# Reshaping a minibinder against a DUF7079 family protein

A helical tryptophan was the landmark of this site on the DUF7079 family protein from Reinekea marina: side chains from two helices of a 79-residue minibinder gathered around its broad ring system.

Target sequence: MMMSQINLNKRKPVWVALSDLFLDTDVTRYYENIVRVCVESDYSPEEIRLILFDEVAPAVSKNLLSVAGEWSGFDKGWLIEEIIRGIRRKKPFFGFLNKWTKTIGIKHYLKEHWSVLEPRIVALRDGA

Starting binder: SDEDDIAQTIFALGVARQFLLDLKREYPSLRKEIEKLIKRLDKLAKEIIEKKKIDEKETIKIFKMATKLKKKAEEISKQ

The two are predicted to dock like this:
Amino acid sequence: MMMSQINLNKRKPVWVALSDLFLDTDVTRYYENIVRVCVESDYSPEEIRLILFDEVAPAVSKNLLSVAGEWSGFDKGWLIEEIIRGIRRKKPFFGFLNKWTKTIGIKHYLKEHWSVLEPRIVALRDGA
Amino acid sequence: SDEDDIAQTIFALGVARQFLLDLKREYPSLRKEIEKLIKRLDKLAKEIIEKKKIDEKETIKIFKMATKLKKKAEEISKQ
């Protein structure tokens, strides 16, 4: 994904909403808002899954390096800049890792959340 | 930056770790091989965080071993 292909006004709300899946709390309380933001974005469910997996999850990994249970929350400005920084980076080593994670790993990663979110996104769009 | 590269690598190792945990749950006959790989993965992740340096060769080896375990699991499922 190249940065020139991303509409930031459309993308930023989706990034912020999806980041709530990584808070150290019962994140199921955020599902309704995540679904609403995703539906309003006009991204397809597959695009949203890839945005979550390729852009949001890698950026928030730095916070997963902290001491367990000490999530400070995500400053929105920091989150957006970290996601943008990750999208701009290209190295052959990461090409190998990204290919493996997208082809083998993605269906295991956050599958419980996605199994709830995807049907809700689809259902709400059928009602629009 | 080096911190961005480390974060990306730790993310990918986390994805592989979740895959291996799911594989362990579904394939008891592979449990010991999977646990050994998880221990090796955890050691690598700790070293990357502590040394602020990515051992790319060891990282690639771990993902290739995970792929081999995936293939072993597929062979078991053909029964």
């Amino acid at each position: 994904m190249m940065m020139s292909q991303i509409n930031l006004n459309k993308r930023k709300p989706v990034w912020v909403a999806l980041s709530d899946l990584f808070l150290d709390t019962d994140v199921t309380r955020y599902y309704e808002n995540i679904v609403r933001v995703c539906v309003e974005s006009d991204y397809s469910p597959e695009e949203i899954r890839l945005i979550l997996f390729d852009e949001v999850a890698p950026a928030v990994s730095k916070n997963l390096l902290s001491v367990a249970g000490e999530w400070s929350g995500f400053d929105k400005g920091w989150l957006i800049e970290e996601i943008i920084r990750g999208i701009r980076r290209k190295k052959p080593f990461f090409g190998f890792l990204n290919k493996w994670t997208k082809t083998i790993g993605i269906k295991h990663y956050l599958k419980e959340h996605w199994s709830v979110l995807e049907p809700r996104i689809v259902a709400l769009r059928d009602g629009a | 930056s080096d911190e961005d590269d480390i974060a990306q690598t730790i993310f990918a190792l986390g994805v592989a770790r979740q895959f291996l945990l799911d594989l362990k749950r579904e394939y008891p006959s592979l449990r010991k091989e999977i646990e050994k790989l998880i221990k090796r993965l955890d050691k690598l992740a700790k070293e990357i965080i502590e040394k602020k340096k990515i051992d790319e060769k060891e990282t690639i080896k771990i993902f290739k071993m995970a792929t081999k375990l995936k293939k072993k699991a597929e062979e078991i499922s053909k029964q």

All structures and binding effects here were computed rather than measured, so experiments might disagree.

That tryptophan, Trp100, lined a hydrophobic stretch of the target with Phe93, Phe96 and Leu97, which the binder's third helix covered. The binder's first helix ran from the target's charged Lys62, Glu82 and Arg89, past Phe53 and Tyr109, to His108 and Lys111. Each step was compared with the baseline, the best design so far, and its changes were carried forward only if it improved on that design.

## Step 1: D4W/V15Q/F19H

D4W/V15Q/F19H, all in the first helix, was predicted to be strongly deleterious. The variant could not be placed reliably on the target. In the baseline, binder Asp4 had formed a salt bridge with target Lys62, Val15 had rested against target Phe53 and Tyr109, and Phe19 against target Trp100. Making hydrophobic contacts polar plausibly hurt, though no change was isolated.

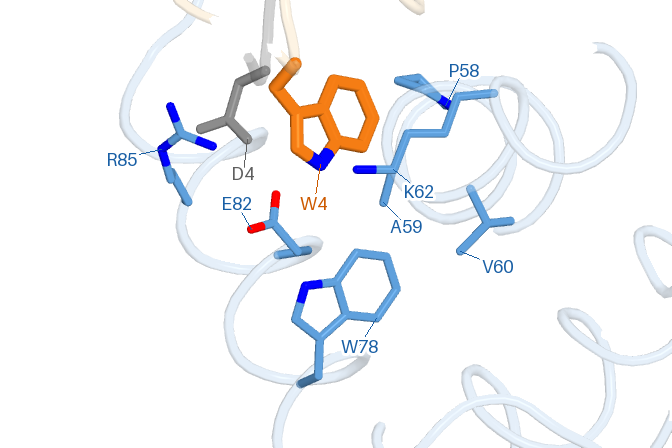
D4W, with the old side chain gray, the new one orange and target residues, including Lys62, Glu82 and Arg85, blue. These views use one predicted model apiece and draw its polar contacts as dashes; the description keeps to bonds found in a majority of the models.

## Step 2: A7L/T9F/K70V

A7L/T9F/K70V was computed to be highly unfavorable, and yielded no trustworthy complex. Binder Ala7 had sat against target Lys62, Thr9 had grazed target Phe93, and Lys70 had leaned on target Ile104. The larger first-helix side chains may have crowded the interface.

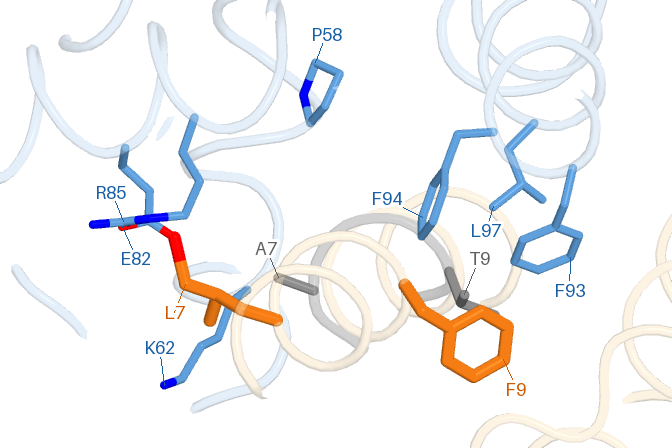
T9F and A7L, with target Pro58, Lys62, Phe93, Phe94 and Leu97.

## Step 3: E3Y

E3Y was predicted to be neutral and was not kept. Binder Glu3 had only brushed target Lys62, whereas tyrosine hydrogen-bonded to that residue's backbone and lay against both it and target Leu65. Extra contacts alone did not guarantee a gain.

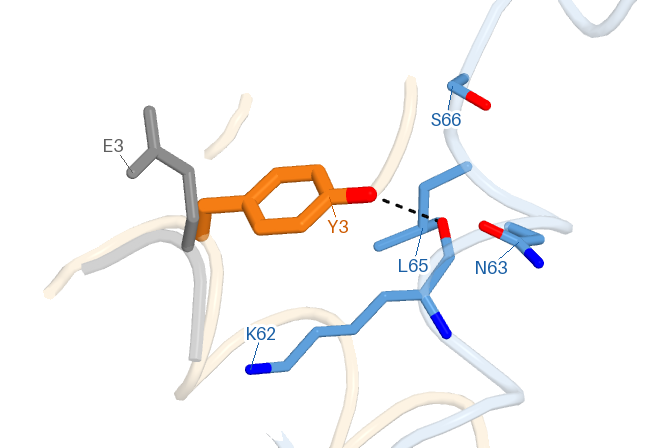
E3Y beside target Lys62, Asn63, Leu65 and Ser66.

## Step 4: A12Y

A12Y, midway along the first helix, was computed to be favorable and entered the baseline. Alanine had reached only target Leu97. Tyrosine also met target Phe94, Asn98 and Thr101, and replaced binder Gln8 as a hydrogen-bond partner of Asn98. Its ring probably filled space that a methyl group had left open.

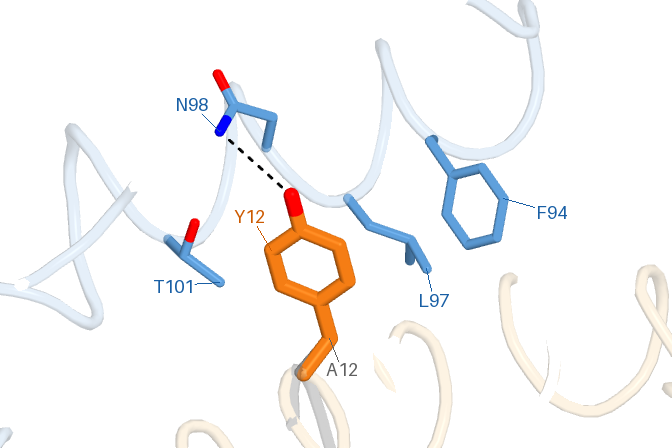
A12Y among target Phe94, Leu97, Asn98 and Thr101.

## Step 5: Q8E/F11Y/A16L

Together, Q8E/F11Y/A16L were predicted to be severely deleterious. Binder positions 8 and 16 kept their target partners, Phe94 and Trp100. Binder Phe11, however, had nestled among target Phe53, Ala57, Pro58 and Tyr109, while Tyr11 merely skimmed target Ser61. Binder Val15 also lost packing. Either the added hydroxyl or the bulkier leucine could have displaced the helix.

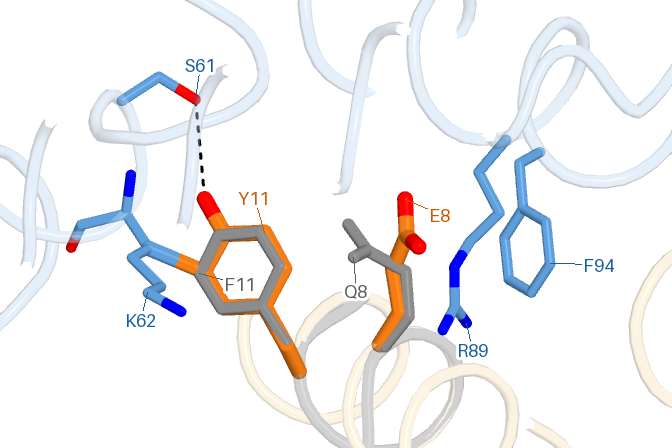
F11Y and Q8E near target Ser61, Lys62, Arg89 and Phe94, with the old binder overlaid on the new pose.

## Step 6: S1R/D5E/Q18N

S1R/D5E/Q18N was computed to be unfavorable. Binder Asp5 had paired with target Arg89 and Lys91, but the longer glutamate kept only the Lys91 salt bridge. Binder positions 1 and 18 made little or no contact before or after. The carboxylate's reach may therefore have mattered, although the other changes could have contributed.

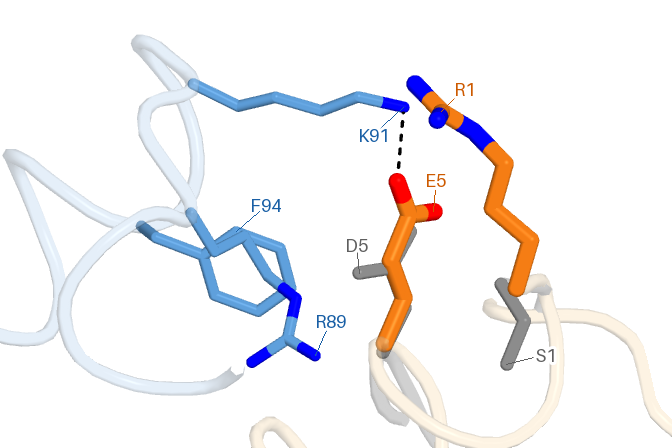
D5E and S1R, with target Arg89, Lys91 and Phe94.

## Step 7: D4Y/I60Q

Predicted to be beneficial, D4Y/I60Q was carried forward. Binder Asp4 had formed salt bridges with target Lys62, Arg85 and Arg89, but lay near the target's negative Glu82. Tyrosine instead rested on target Gly86 and Arg89, while binder Asp2 picked up an Arg89 salt bridge. In the third helix, Gln60 gave up isoleucine's contact with target Phe96. Relief of charge repulsion was one plausible reason for the joint gain.

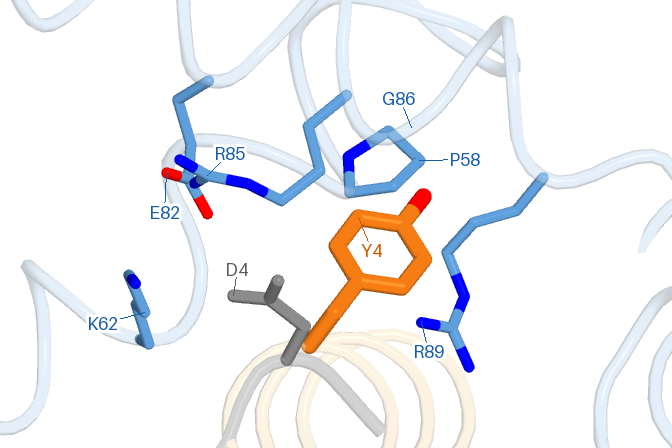
D4Y near target Lys62, Glu82, Arg85, Gly86 and Arg89.

## Step 8: A7S/Q8R/Q18V

A7S/Q8R/Q18V was computed to be favorable, and all three joined the baseline. Binder Ser7 exchanged alanine's contact with target Lys62 for a glancing one with Pro58. Binder Arg8 lay along target Pro58 and Phe94, and binder Val18 against target His108 and Tyr109, each replacing a glutamine that had hydrogen-bonded to the target backbone. Target Phe93 also gained packing. Broader nonpolar contact may have outweighed the lost bonds.

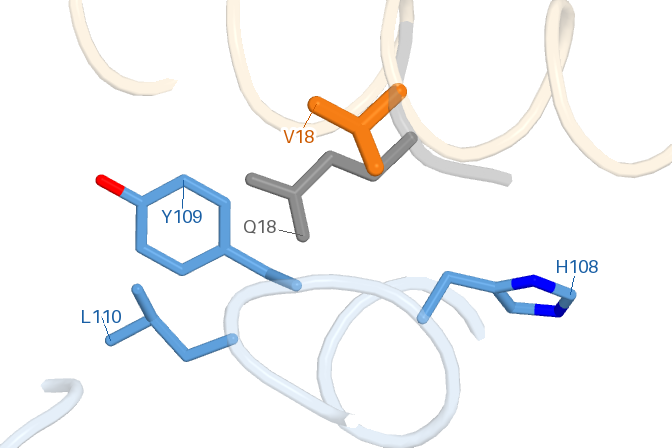
Q18V beside target His108, Tyr109 and Leu110.

## Step 9: Y4E/F11W

The pair Y4E/F11W was predicted to be deleterious. Binder Glu4 formed salt bridges with target Arg85 and Arg89, but lost tyrosine's hold on target Gly86 and returned negative charge to the vicinity of target Glu82. Binder Trp11 kept phenylalanine's partners, adding target Phe53 and a hydrogen bond to Tyr109. Repulsion or the larger ring's fit might have offset these additions.

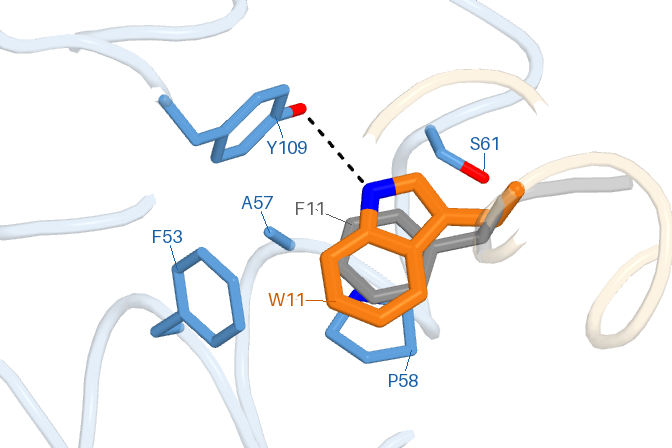
F11W among target Phe53, Ala57, Pro58, Ser61 and Tyr109.

## Step 10: F11W/F63M

F11W/F63M was computed to be unfavorable. Binder Trp11 added hydrogen bonds to target Ser61 and Tyr109, and Met63 in the third helix preserved phenylalanine's contacts with target Phe96, Leu97 and Trp100. The contacts did not explain the decline. Tryptophan had now featured in two setbacks, but never alone.

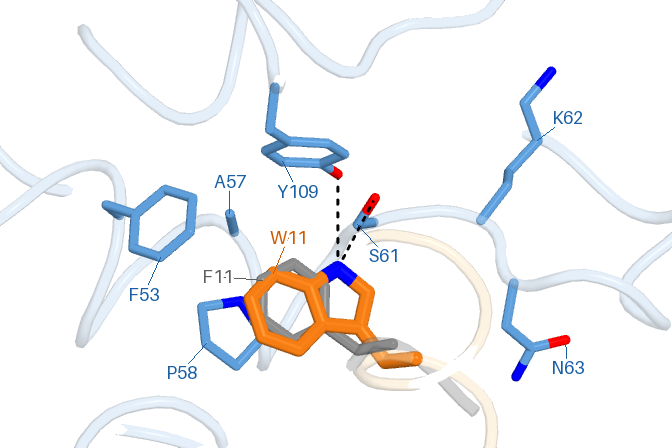
F11W with target Phe53, Pro58, Ser61, Lys62 and Tyr109.

## Step 11: D2L

D2L, at the start of the first helix, was predicted to be beneficial and was retained. Neither side chain touched the target consistently, so the effect was presumably indirect. Binder Glu3 gained a salt bridge with target Lys62, and binder Tyr4 reached target Pro58 and Ala59, while some contacts elsewhere lapsed. The helix end may have settled differently.

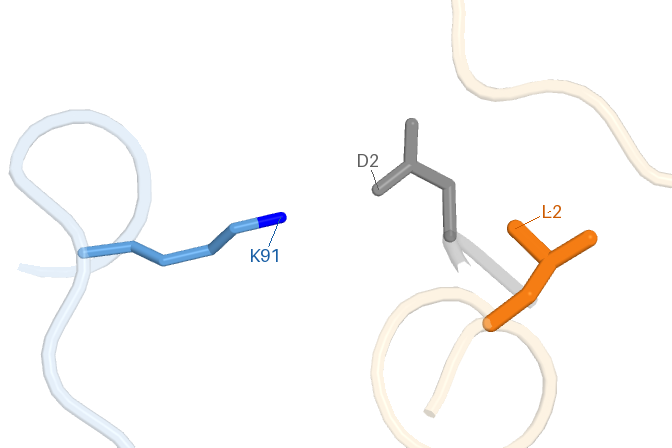
D2L shown with target Lys91.

## Step 12: Y4D/S7A/F63M

Y4D/S7A/F63M was computed to be strongly unfavorable. Binder Asp4 traded tyrosine's broad packing for a salt bridge with target Lys62 and proximity to the like-charged Glu82. In this baseline, binder Ser7 had hydrogen-bonded to the target backbone from Pro58 to Lys62; alanine, lacking a hydroxyl, simply touched Lys62. Binder Met63 kept the old packing partners, which suggested, without proving, that the two reversions cost the most.

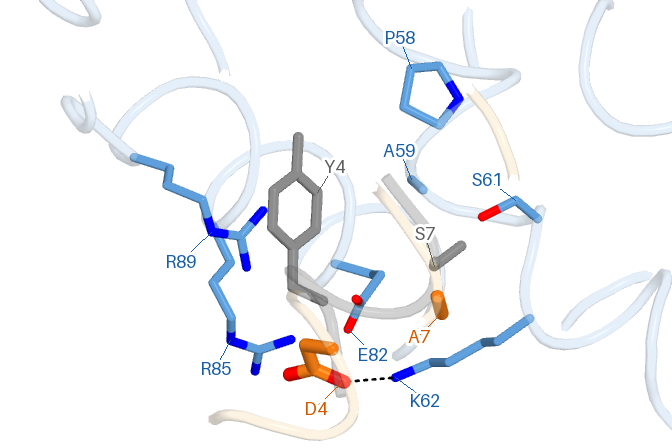
Y4D and S7A near target Pro58, Ala59, Lys62, Glu82 and Arg89.

## Step 13: Y12Q

On its own, Y12Q was predicted to be severely deleterious. No dependable binding arrangement emerged. Binder Tyr12 had spanned target Phe94, Leu97, Asn98 and Thr101, and a flexible polar amide was probably a poor substitute for a ring on this partly hydrophobic surface.

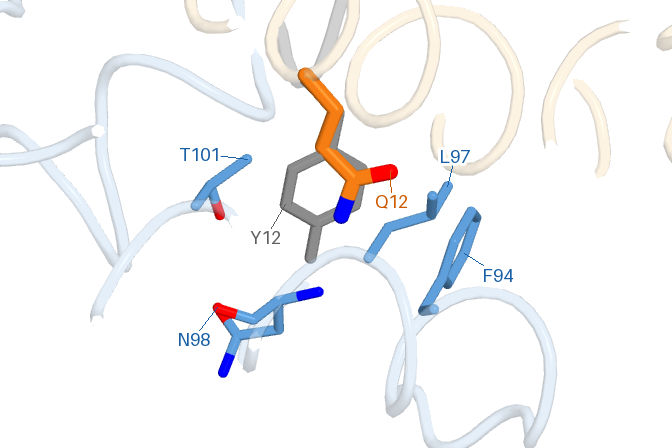
Y12Q overlaid on the earlier design's pose, with target Phe94, Leu97, Asn98 and Thr101.

## Step 14: D5E/Y12V/F63I

D5E/Y12V/F63I was computed to be highly unfavorable, leaving the binder's placement uncertain. The changes lengthened binder Asp5, the partner of target Arg89 and Lys91, and removed two rings that had flanked target Leu97. Branched aliphatic side chains may have covered that area poorly, but the three effects could not be separated.

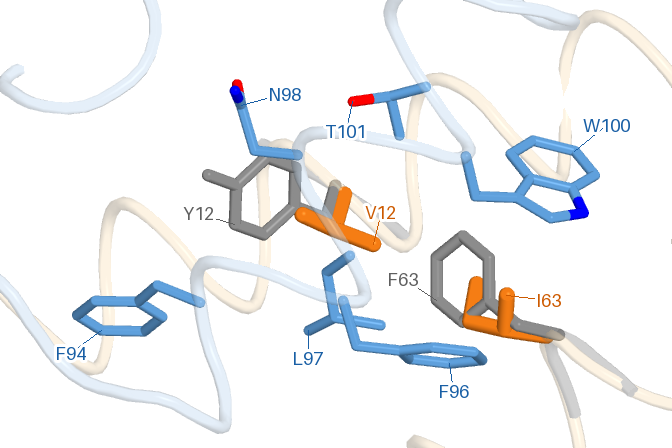
Y12V and F63I overlaid on the earlier design's pose, with target Phe94, Phe96, Leu97 and Trp100.

## Step 15: S1D

At the binder's N-terminus, S1D was predicted to be deleterious. Serine had hardly engaged the target, whereas aspartate formed salt bridges with target Arg85 and Arg89. Meanwhile binder Glu3, Tyr4 and Ser7 lost contacts with target Lys62, Pro58 and Ala59, respectively. The new attraction may have drawn the helix end out of a better position.

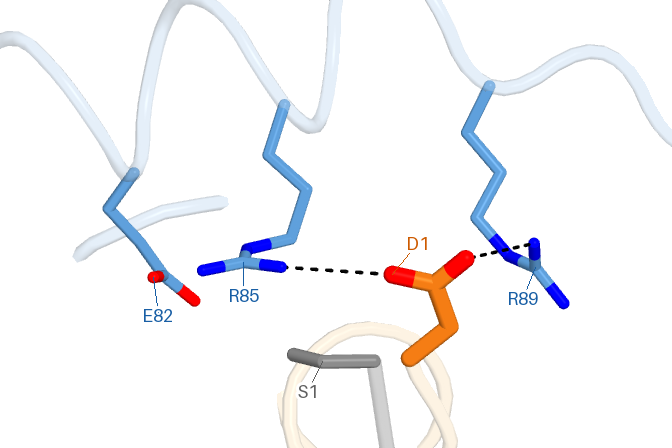
S1D beside target Glu82, Arg85 and Arg89.

## Step 16: V15L

V15L was computed to be strongly unfavorable. Binder Val15 had fitted among target Phe53, Thr101, Gly105 and Tyr109, and leucine, although larger, lost Phe53 and Gly105. Since both side chains are hydrophobic, shape was the likely issue: the hollow beside the glycine seemed to suit compact valine.

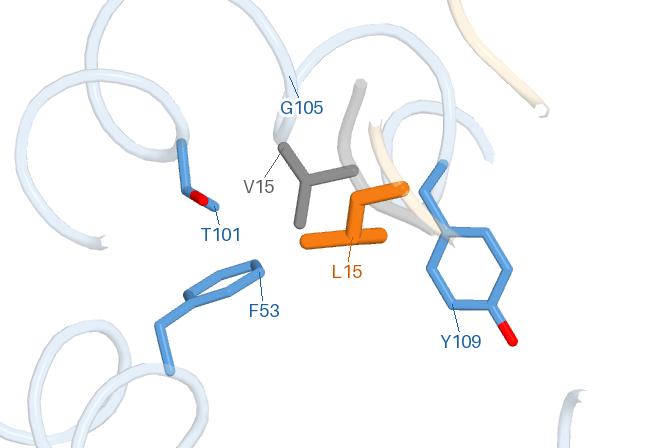
V15L among target Phe53, Thr101, Gly105 and Tyr109.

## Step 17: V18T

The single change V18T was predicted to be highly deleterious. Both side chains lay against target His108, and binder Tyr12 even regained a hydrogen bond to target Asn98, so the contacts offered no explanation. Threonine swaps a methyl for a hydroxyl, which may have been costly to shield from water.

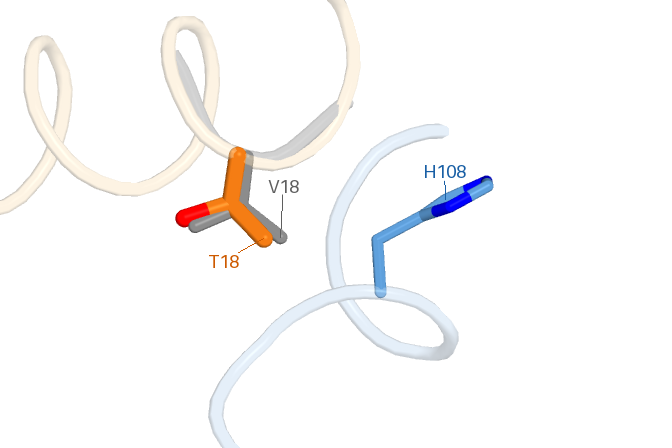
V18T next to target His108.

## Step 18: I10V

I10V was computed to be unfavorable. From the first helix, Ile10 had reached both target Ser61 and Leu65, while valine, one carbon shorter, met only Leu65. The lost reach probably accounted for the decline.

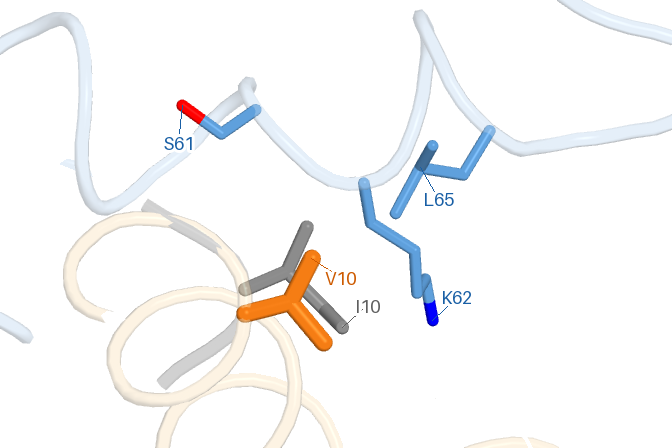
I10V with target Ser61, Lys62 and Leu65.

## The resulting design: D2L/D4Y/A7S/Q8R/A12Y/Q18V/I60Q

The best design was the baseline set in step 11, which also carried the changes from steps 4, 7 and 8. It was computed to be far more favorable than the start, with a confidently predicted interface.

Final binder: SLEYDISRTIFYLGVARVFLLDLKREYPSLRKEIEKLIKRLDKLAKEIIEKKKIDEKETQKIFKMATKLKKKAEEISKQ

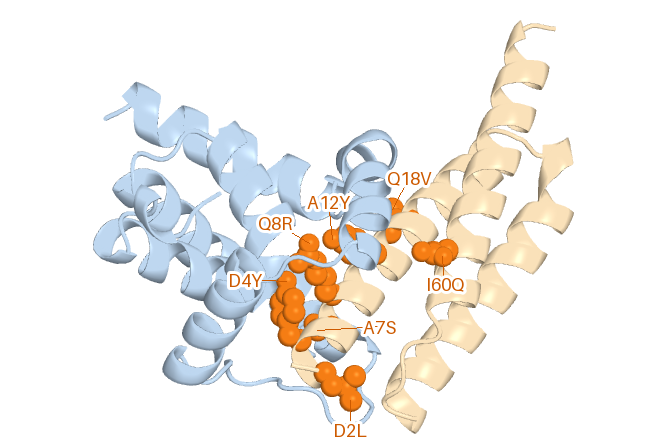
The whole final complex, with the target pale blue, the binder pale orange and side chains that differ from the start as orange spheres.

## What the target wanted from a binder

The predictions favored a closely fitted first helix. Single changes gave the clearest evidence: tyrosine at binder position 12 against target Phe94 and Leu97, compact valine at 15 beside target Gly105, nonpolar valine at 18 on target His108, and isoleucine at 10 to reach target Ser61. Leucine was preferred to aspartate at 2, apparently indirectly.

Combined changes gave more tentative support to binder Tyr4 near target Glu82, Asp5 between target Arg89 and Lys91, and Ser7, Arg8 and Phe11 around target Pro58. Binder Phe19 and Phe63 covered target Trp100, and no variant replacing either improved the design.

The predictions argued against acidic residues at binder positions 1 and 4, loss of the ring at 12, extra length at 15 and a hydroxyl at 18. Overall, they favored matching shape and nonpolar coverage over simply adding salt bridges or hydrogen bonds.